The starting design is a 76-residue minibinder that lays its first helix against a largely hydrophobic surface of the target, the Activator of Hsp90 ATPase homologue 1/2-like C-terminal domain-containing protein. The binder's third helix covers an adjoining patch, while its N-terminal loop, its second helix and the loop that follows meet the surrounding rim.

Target sequence: MTAAHALSFTRSLSATPAQVWRCWTEPDLICQWFAPQPVQVTHAEIDPRPGGRFRTVMVIPDHGEMAAAHGCILVAEPGQRLVWTNALGPDFQPNLLAQDATDFAFTAEILIAPAPGGCTYTATCTHATAAAAQAHADMGFHDGWGAATTQLDTLARTL

Starting binder sequence: MKNFNWPLIVLVFAVLKKIEKLEEDDGDDDFDDSFSEEDIKEIRKQLSSIFKSDGDDSEELVDIIADIVRAYLKQR

The predicted pose of the binder on its target:
Amino acid sequence: MTAAHALSFTRSLSATPAQVWRCWTEPDLICQWFAPQPVQVTHAEIDPRPGGRFRTVMVIPDHGEMAAAHGCILVAEPGQRLVWTNALGPDFQPNLLAQDATDFAFTAEILIAPAPGGCTYTATCTHATAAAAQAHADMGFHDGWGAATTQLDTLARTL
Amino acid sequence: MKNFNWPLIVLVFAVLKKIEKLEEDDGDDDFDDSFSEEDIKEIRKQLSSIFKSDGDDSEELVDIIADIVRAYLKQR
């Protein structure tokens, strides 16, 4: 992985590693944090094992239900590390992607480490090309995934 | 079809976070003046710039995101 093709951030969260893990691996919890209102995640599937399905269905006001986004879990180490990708579907089947500014292949790594007061949370996305990494950055990788992580922490610490 | 892929939700989060920051930092008397139709027009222009290389599908995605912003502003 080269620096030109990766984007990453690290946050201190109040939630514990176990609470964060639950929010990533329980479908009903994903539905609560993975999108900002008024976008609703109405269905999620996540099978936290190599080859497991990751799938979300979103509903947008006045536009209805969107086509499901889907991918594959690559690594699932409870409370420590989750790696997933949109480049593959369940059982590592290749996904067809449009290969454009909104539908590019990436692999996401979530590292969770215990820390005083909660955990250290690191999210890293790696991309096939510098152009895809730049597109993801231009869409607001740091601010966007950061805001999602704030929603995650808010939910997780209630568990 | 209407694809709403995971990078697009990242963009929605980023846009809404910027709106929240502007509301917190500005301290304006009138929220409507902070986020007028001119501001939405500028957001659409920036979104169109991000998606220019994608052709026809980008206009629909820009419309969807703009409508999300309008719905967000109505709900809060």
């Amino acid at each position: 992985m080269t620096a030109a093709h990766a984007l990453s951030f690290t946050r201190s969260l109040s939630a514990t590693p176990a609470q964060v893990w639950r929010c990533w691996t329980e479908p009903d919890l994903i539905c609560q944090w993975f999108a900002p209102q008024p976008v609703q995640v109405t269905h999620a599937e996540i099978d936290p094992r190599p080859g497991g399905r990751f799938r979300t269905v979103m509903v947008i006001p006045d536009h209805g239900e969107m086509a499901a986004a889907h991918g594959c879990i690559l690594v699932a180490e409870p409370g420590q590390r989750l790696v997933w990708t949109n480049a593959l579907g369940p059982d590592f089947q290749p996904n067809l992607l449009a290969q454009d500014a909104t539908d590019f292949a990436f692999t996401a790594e979530i590292l969770i480490a215990p820390a005083p007061g909660g955990c250290t949370y690191t999210a890293t996305c790696t991309h096939a090309t510098a152009a895809a990494a730049q597109a993801h950055a231009d869409m607001g990788f740091h601010d966007g995934w950061g805001a999602a992580t704030t929603q995650l922490d808010t939910l997780a610490r209630t568990l | 079809m209407k694809n709403f892929n995971w990078p697009l939700i990242v963009l929605v989060f980023a846009v809404l976070k910027k709106i929240e920051k502007l509301e917190e930092d500005d301290g304006d008397d009138d929220f409507d003046d902070s986020f007028s139709e001119e501001d939405i027009k500028e957001i659409r222009k920036q979104l169109s710039s991000i998606f220019k290389s994608d052709g026809d599908d980008s206009e629909e995605l820009v419309d969807i995101i703009a409508d999300i912003v309008r719905a967000y502003l109505k709900q809060r």

On the binder's first helix, W6 occupies a pocket lined by the target's F34, F54, W84 and F106 and hydrogen-bonds to its T56. Further along, the binder's V10, F13, A14 and K17 face a helical stretch of the target. All structures and outcomes described here are computed predictions, assessed at the interface, and none has been measured.

The first variant, P7I/L8Y/D63G, is expected to come out about level with the starting design, which is retained. In the first helix, I7 keeps the proline's partners and adds the target's H136, while Y8 gives up the target's M139 and hydrogen-bonds to the backbone of its T102. Position 63, in the third helix, only grazes the target either way. These gains and losses may simply cancel.

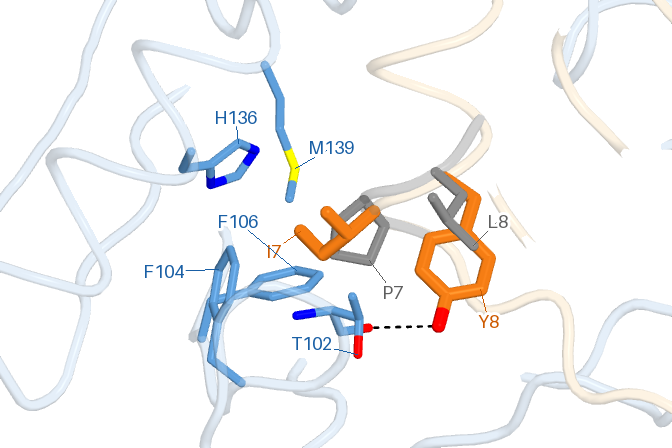
P7I and L8Y, with old side chains in gray and new ones in orange, beside the target's T102, F104, H136 and M139 in blue. Here and below, any dashes link polar atoms that lie close in one sampled model; the discussion ignores those that don't recur across predictions.

Following K2L/W6P, the target is predicted to be bound far less well than by the starting design. Proline reaches little of the pocket that tryptophan fills and cannot hydrogen-bond to the target's T56, while L2 in the N-terminal loop loses a backbone hydrogen bond to the target's A67. The emptied pocket is the likelier cause, although both mutations may contribute.

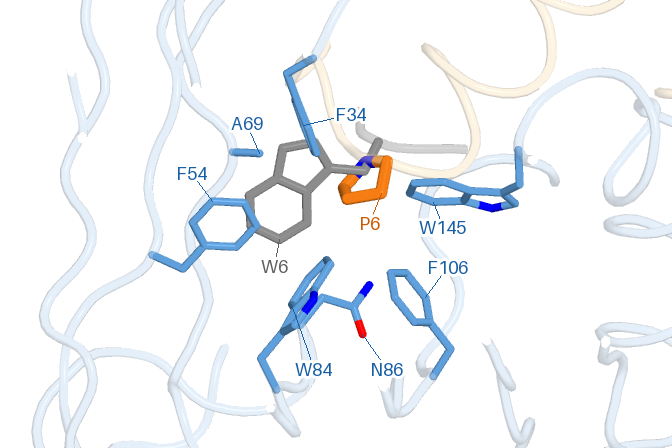
W6P among the target's F34, F54, W84, F106 and W145.

With W6P/D54G, the modelled complex is less stable. P6 retains only the target's H70 and F106, and glycine in the loop after the second helix largely releases the target's D100 and A101. Two setbacks sharing W6P suggest that the pocket needs a large side chain, and their different sizes suggest that the accompanying mutation also matters.

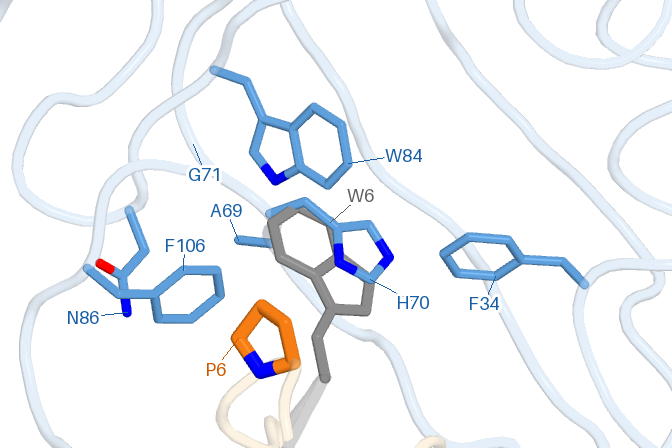
W6P with the target's F34, H70, W84 and F106.

The computed verdict on D54E/D63P is an impaired binder. The longer glutamate makes no lasting contact, forfeiting the aspartate's hydrogen bond to the backbone of the target's A101. The binder's position 63 still scarcely meets the target, but proline lacks a backbone amide hydrogen and may distort the third helix. Consistent with this, neighbouring I64 loses contact with the target's I60.

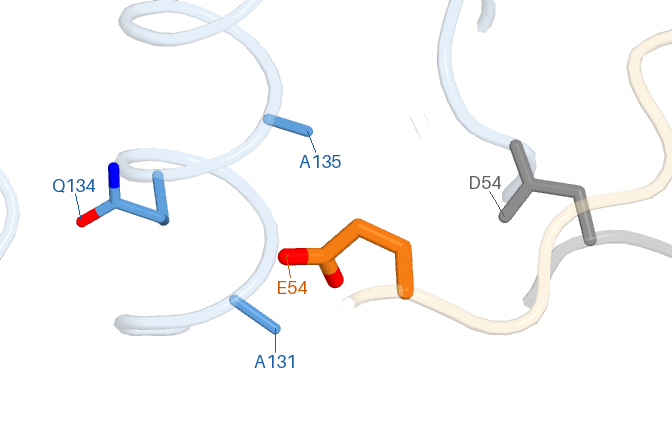
D54E, with the old binder laid onto the new pose and the target's A131, Q134 and A135 drawn.

The predicted effect of W6N/K17R/D54E on affinity is strongly detrimental. Small, polar asparagine touches only the target's W84 and F106, a seemingly poor match for an aromatic pocket. R17 keeps the lysine's charge but not its salt bridge to the target's D143, and E54 again disengages. The three losses cannot be weighed separately.

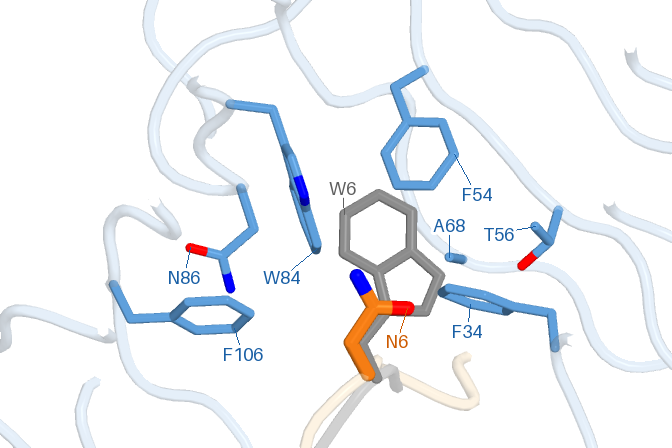
W6N among the target's F34, F54, T56, W84 and F106.

K2E/A14G/Q75R is flagged for a predicted loss of affinity. At the end of the third helix, R75 gains a hydrogen bond to the target's Q37 and rests against its P38. However, E2 loses the lysine's hold on the target's M66 and A67, and G14 gives up the alanine's contacts with the target's G140 and D143. Glycine may also loosen the first helix.

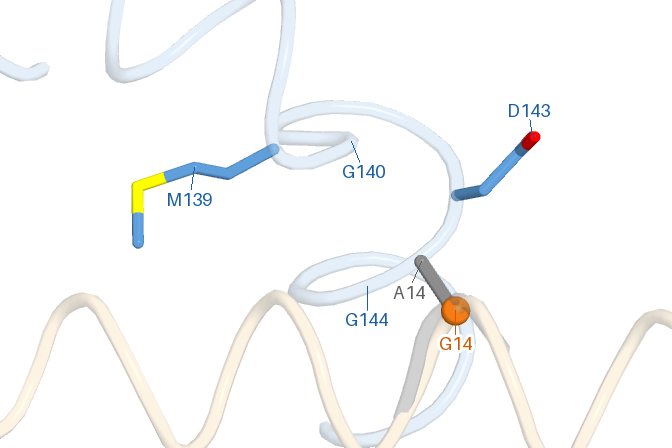
A14G opposite the target's M139, G140, D143 and G144.

If D54G/Q75M is tested, it should come out ahead of the starting design, and it becomes the best design so far. Methionine lies against the target's Q37 and P38, which glutamine only brushes. G54 surrenders the hydrogen bond to the target's A101 but removes a negative charge from beside its D100. Added nonpolar contact, relief of repulsion or both could explain the gain, and both mutations are carried forward.

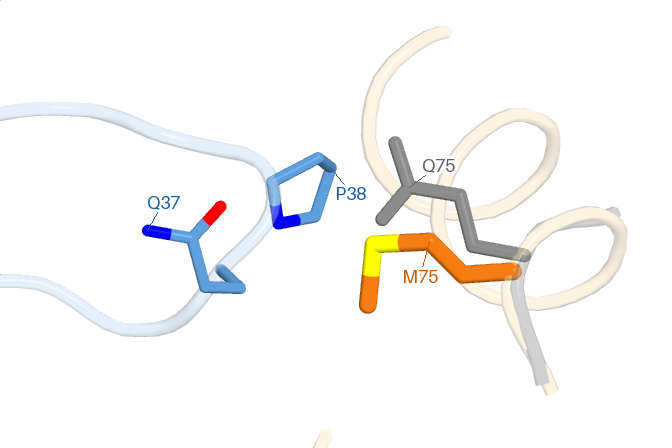
Q75M beside the target's Q37 and P38.

Following K2R/N5A/V10Q, the target is expected to be bound less well than by the best design so far. R2 forms a salt bridge with the target's D100 but leaves its H63, M66 and A67, while A5, in the same loop, loses the hydrogen bond to the target's D103. Q10 gains hydrogen bonds to the target's H136 and G140, yet these may not repay the cost of burying an amide where valine meets the target's W145.

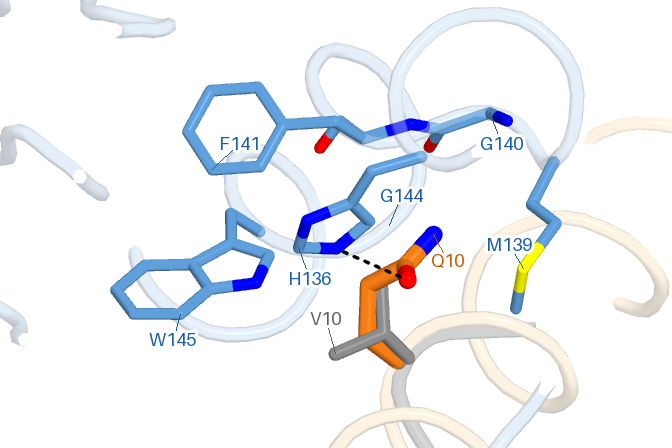
V10Q among the target's H136, G140, F141, G144 and W145.

With V10W/I68F, the complex is predicted to be far less stable. W10 reaches the target's F106 and H136 but leaves its G144, and F68 in the third helix loses the target's I60. The binder's F4 and I9 also shed contacts, which suggests that the bulkier rings displace a closely fitted surface.

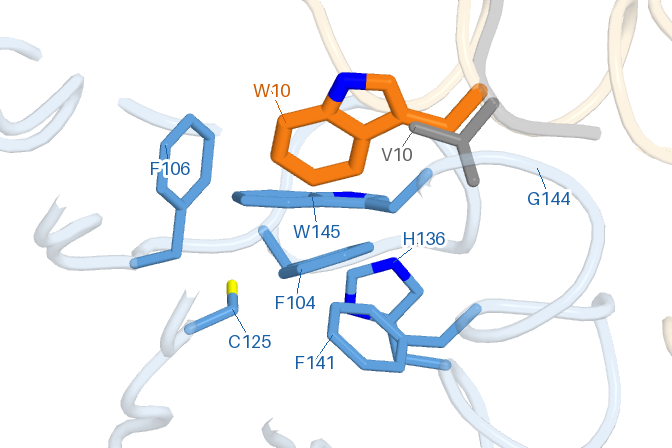
V10W with the target's F106, H136, G144 and W145.

For L11H/L16K/I64V, the modelled verdict is a severely impaired binder. In the first helix, H11 and K16 keep the leucines' partners and add hydrogen bonds to the target's backbone at M139 and Q37. V64 still meets the target's I60 and H63. The contacts do not explain the result, although exchanging leucines for polar residues and shortening an isoleucine could reduce hydrophobic burial.

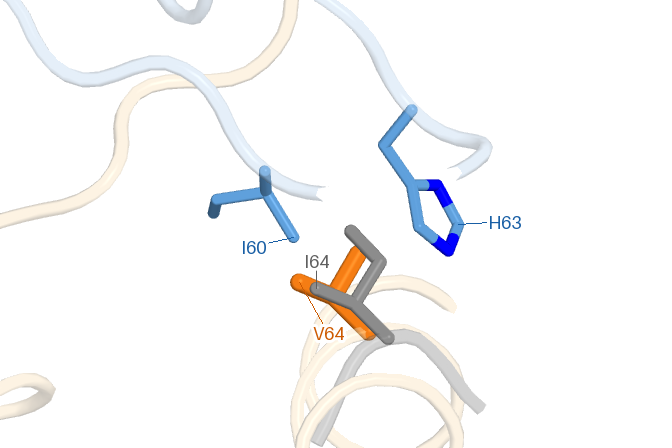
I64V against the target's I60 and H63.

The expected effect of M1V/K2Q/A14Y on affinity is detrimental. V1 loses the target's E65, and Q2 keeps the backbone pairing with the target's A67 but drops the hydrogen bond to its H63. Y14 lies against the target's G140 and D143, while the salt bridge from the binder's K17 to D143 disappears, possibly because the ring crowds it.

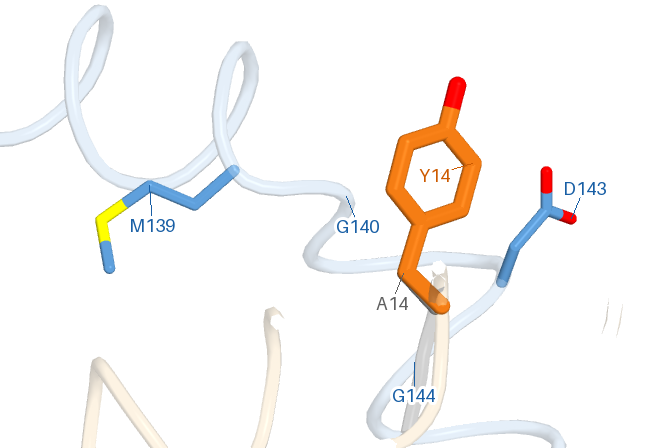
A14Y beside the target's M139, G140, D143 and G144.

N5K/A14L is flagged for a large predicted loss of affinity. K5 replaces a hydrogen bond to the target's D103 with a salt bridge, and L14 touches the target's D143 as alanine does. Apart from the binder's I9 losing the target's V39, the contacts offer little explanation. Leucine may be too large where the two helices approach, or lysine may suit the entry to the first helix poorly.

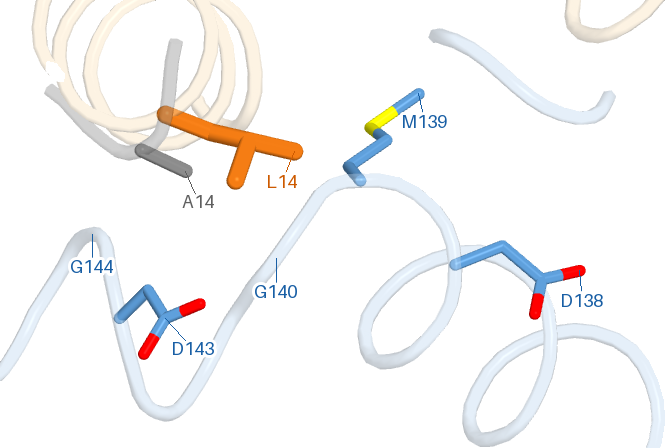
A14L facing the target's D138, M139, G140, D143 and G144.

If N5G/F51Y is tested, it should fall behind the best design so far. G5 trades the hydrogen bond to the target's D103 for a backbone bond to its T102, and Y51 in the second helix shifts from that threonine to the target's A101 and M139. The binder's F4 and I9 lose some hydrophobic partners as other contacts form, suggesting a less favorable seating of the first helix.

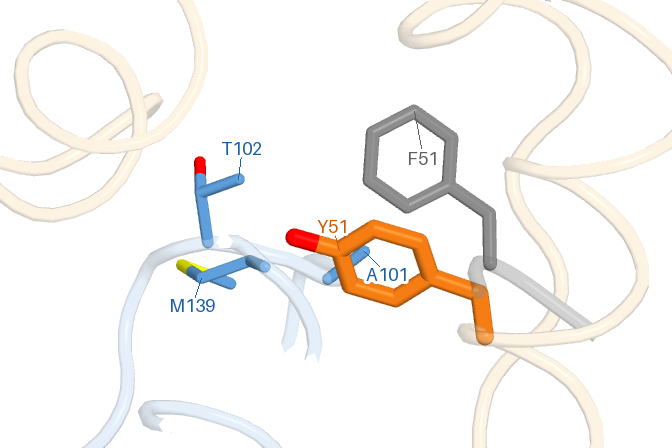
F51Y near the target's A101, T102 and M139.

Following N3R/F51L/S53D, the target is predicted to be bound better, and this variant is carried forward as the best design so far. Two loop positions that previously only skim the target now engage it: R3 forms a salt bridge with the target's D103, and D53 makes a backbone hydrogen bond with its A101. L51 has less contact with the target's T102 than phenylalanine does. The new polar links plausibly help because the central contacts survive, although no mutation is tested alone.

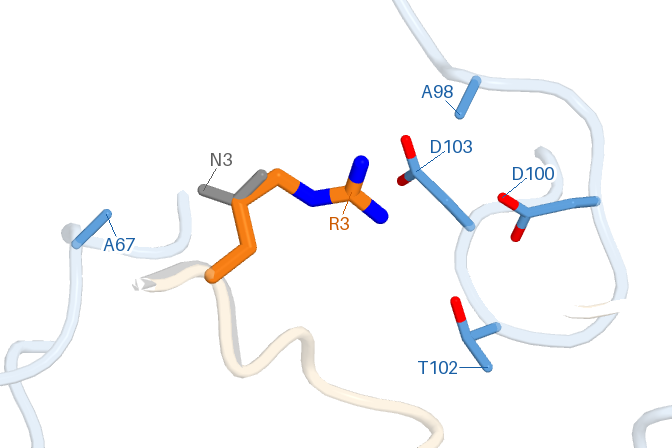
N3R with the target's A67, D100, T102 and D103.

With I9V/A14S/D39E, the computed complex is less stable than that of the best design so far. The shorter V9 loses the target's P36 and V39, S14 only grazes the opposing helix, and position 39 in the binder's second helix stays out of contact. The binder's W6 also shifts and loses its hydrogen bond to the target's T56, so small changes along the first helix may unsettle the pocket.

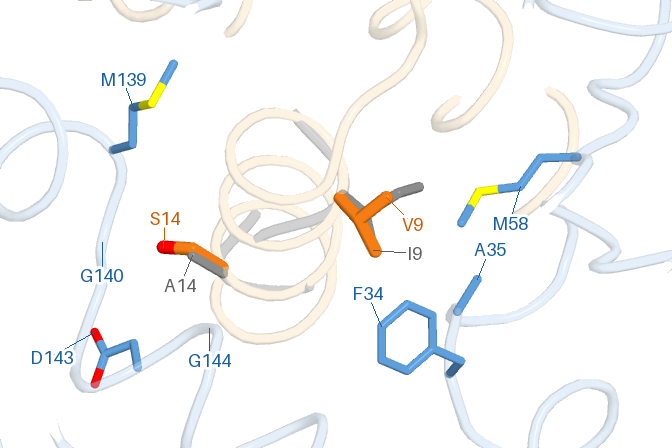
I9V and A14S with the target's A35, M58, G140 and D143.

The predicted verdict on W6F/I50L is an impaired binder. Phenylalanine keeps aromatic contact with the target's F34, W84 and F106, but no longer reaches its F54 and cannot hydrogen-bond to its T56. L50 in the second helix adds the target's D138 to an existing contact with M139, while the binder's K17 loses its salt bridge. An aromatic ring alone appears insufficient to replace the indole.

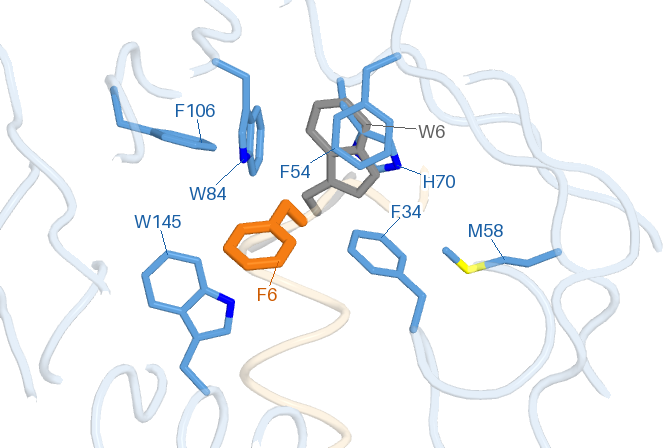
W6F among the target's F34, F54, W84, F106 and W145.

The best design overall carries N3R/F51L/S53D/D54G/Q75M. It is predicted to bind better than the starting design, and its interface is modelled with confidence.

Final binder sequence: MKRFNWPLIVLVFAVLKKIEKLEEDDGDDDFDDSFSEEDIKEIRKQLSSILKDGGDDSEELVDIIADIVRAYLKMR

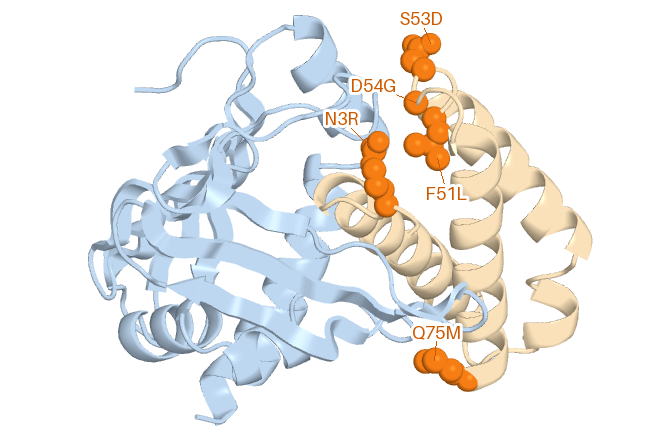
The whole final complex, with the target in pale blue, the binder in pale orange and the side chains that differ from the start as orange spheres.

Against this target, the predictions favor a closely fitted hydrophobic first helix anchored by W6, whose indole both fills the aromatic pocket and hydrogen-bonds to the target's T56. Every variant replacing it fares worse, as does every variant altering the binder's V10 or A14, which appear to need a compact branched side chain and a methyl group respectively. The binder's I9, L11, F13 and L16, together with I64 and I68 on the third helix, extend the nonpolar surface. Around it, the favored design keeps K2 paired with the target's A67, N5 bonded to its D103 and K17 bridged to its D143.

The predicted gains arise at the rim, in variants that place a positive charge near the target's D103, pair with its backbone at A101, remove the binder's D54 from beside its D100 and lay methionine against its P38. Since the mutations always come in groups, these individual preferences remain inferences. The predictions argue against shrinking the anchor, putting proline within the third helix, and introducing bulky or polar residues at the binder's positions 10 and 14, even when doing so creates new hydrogen bonds.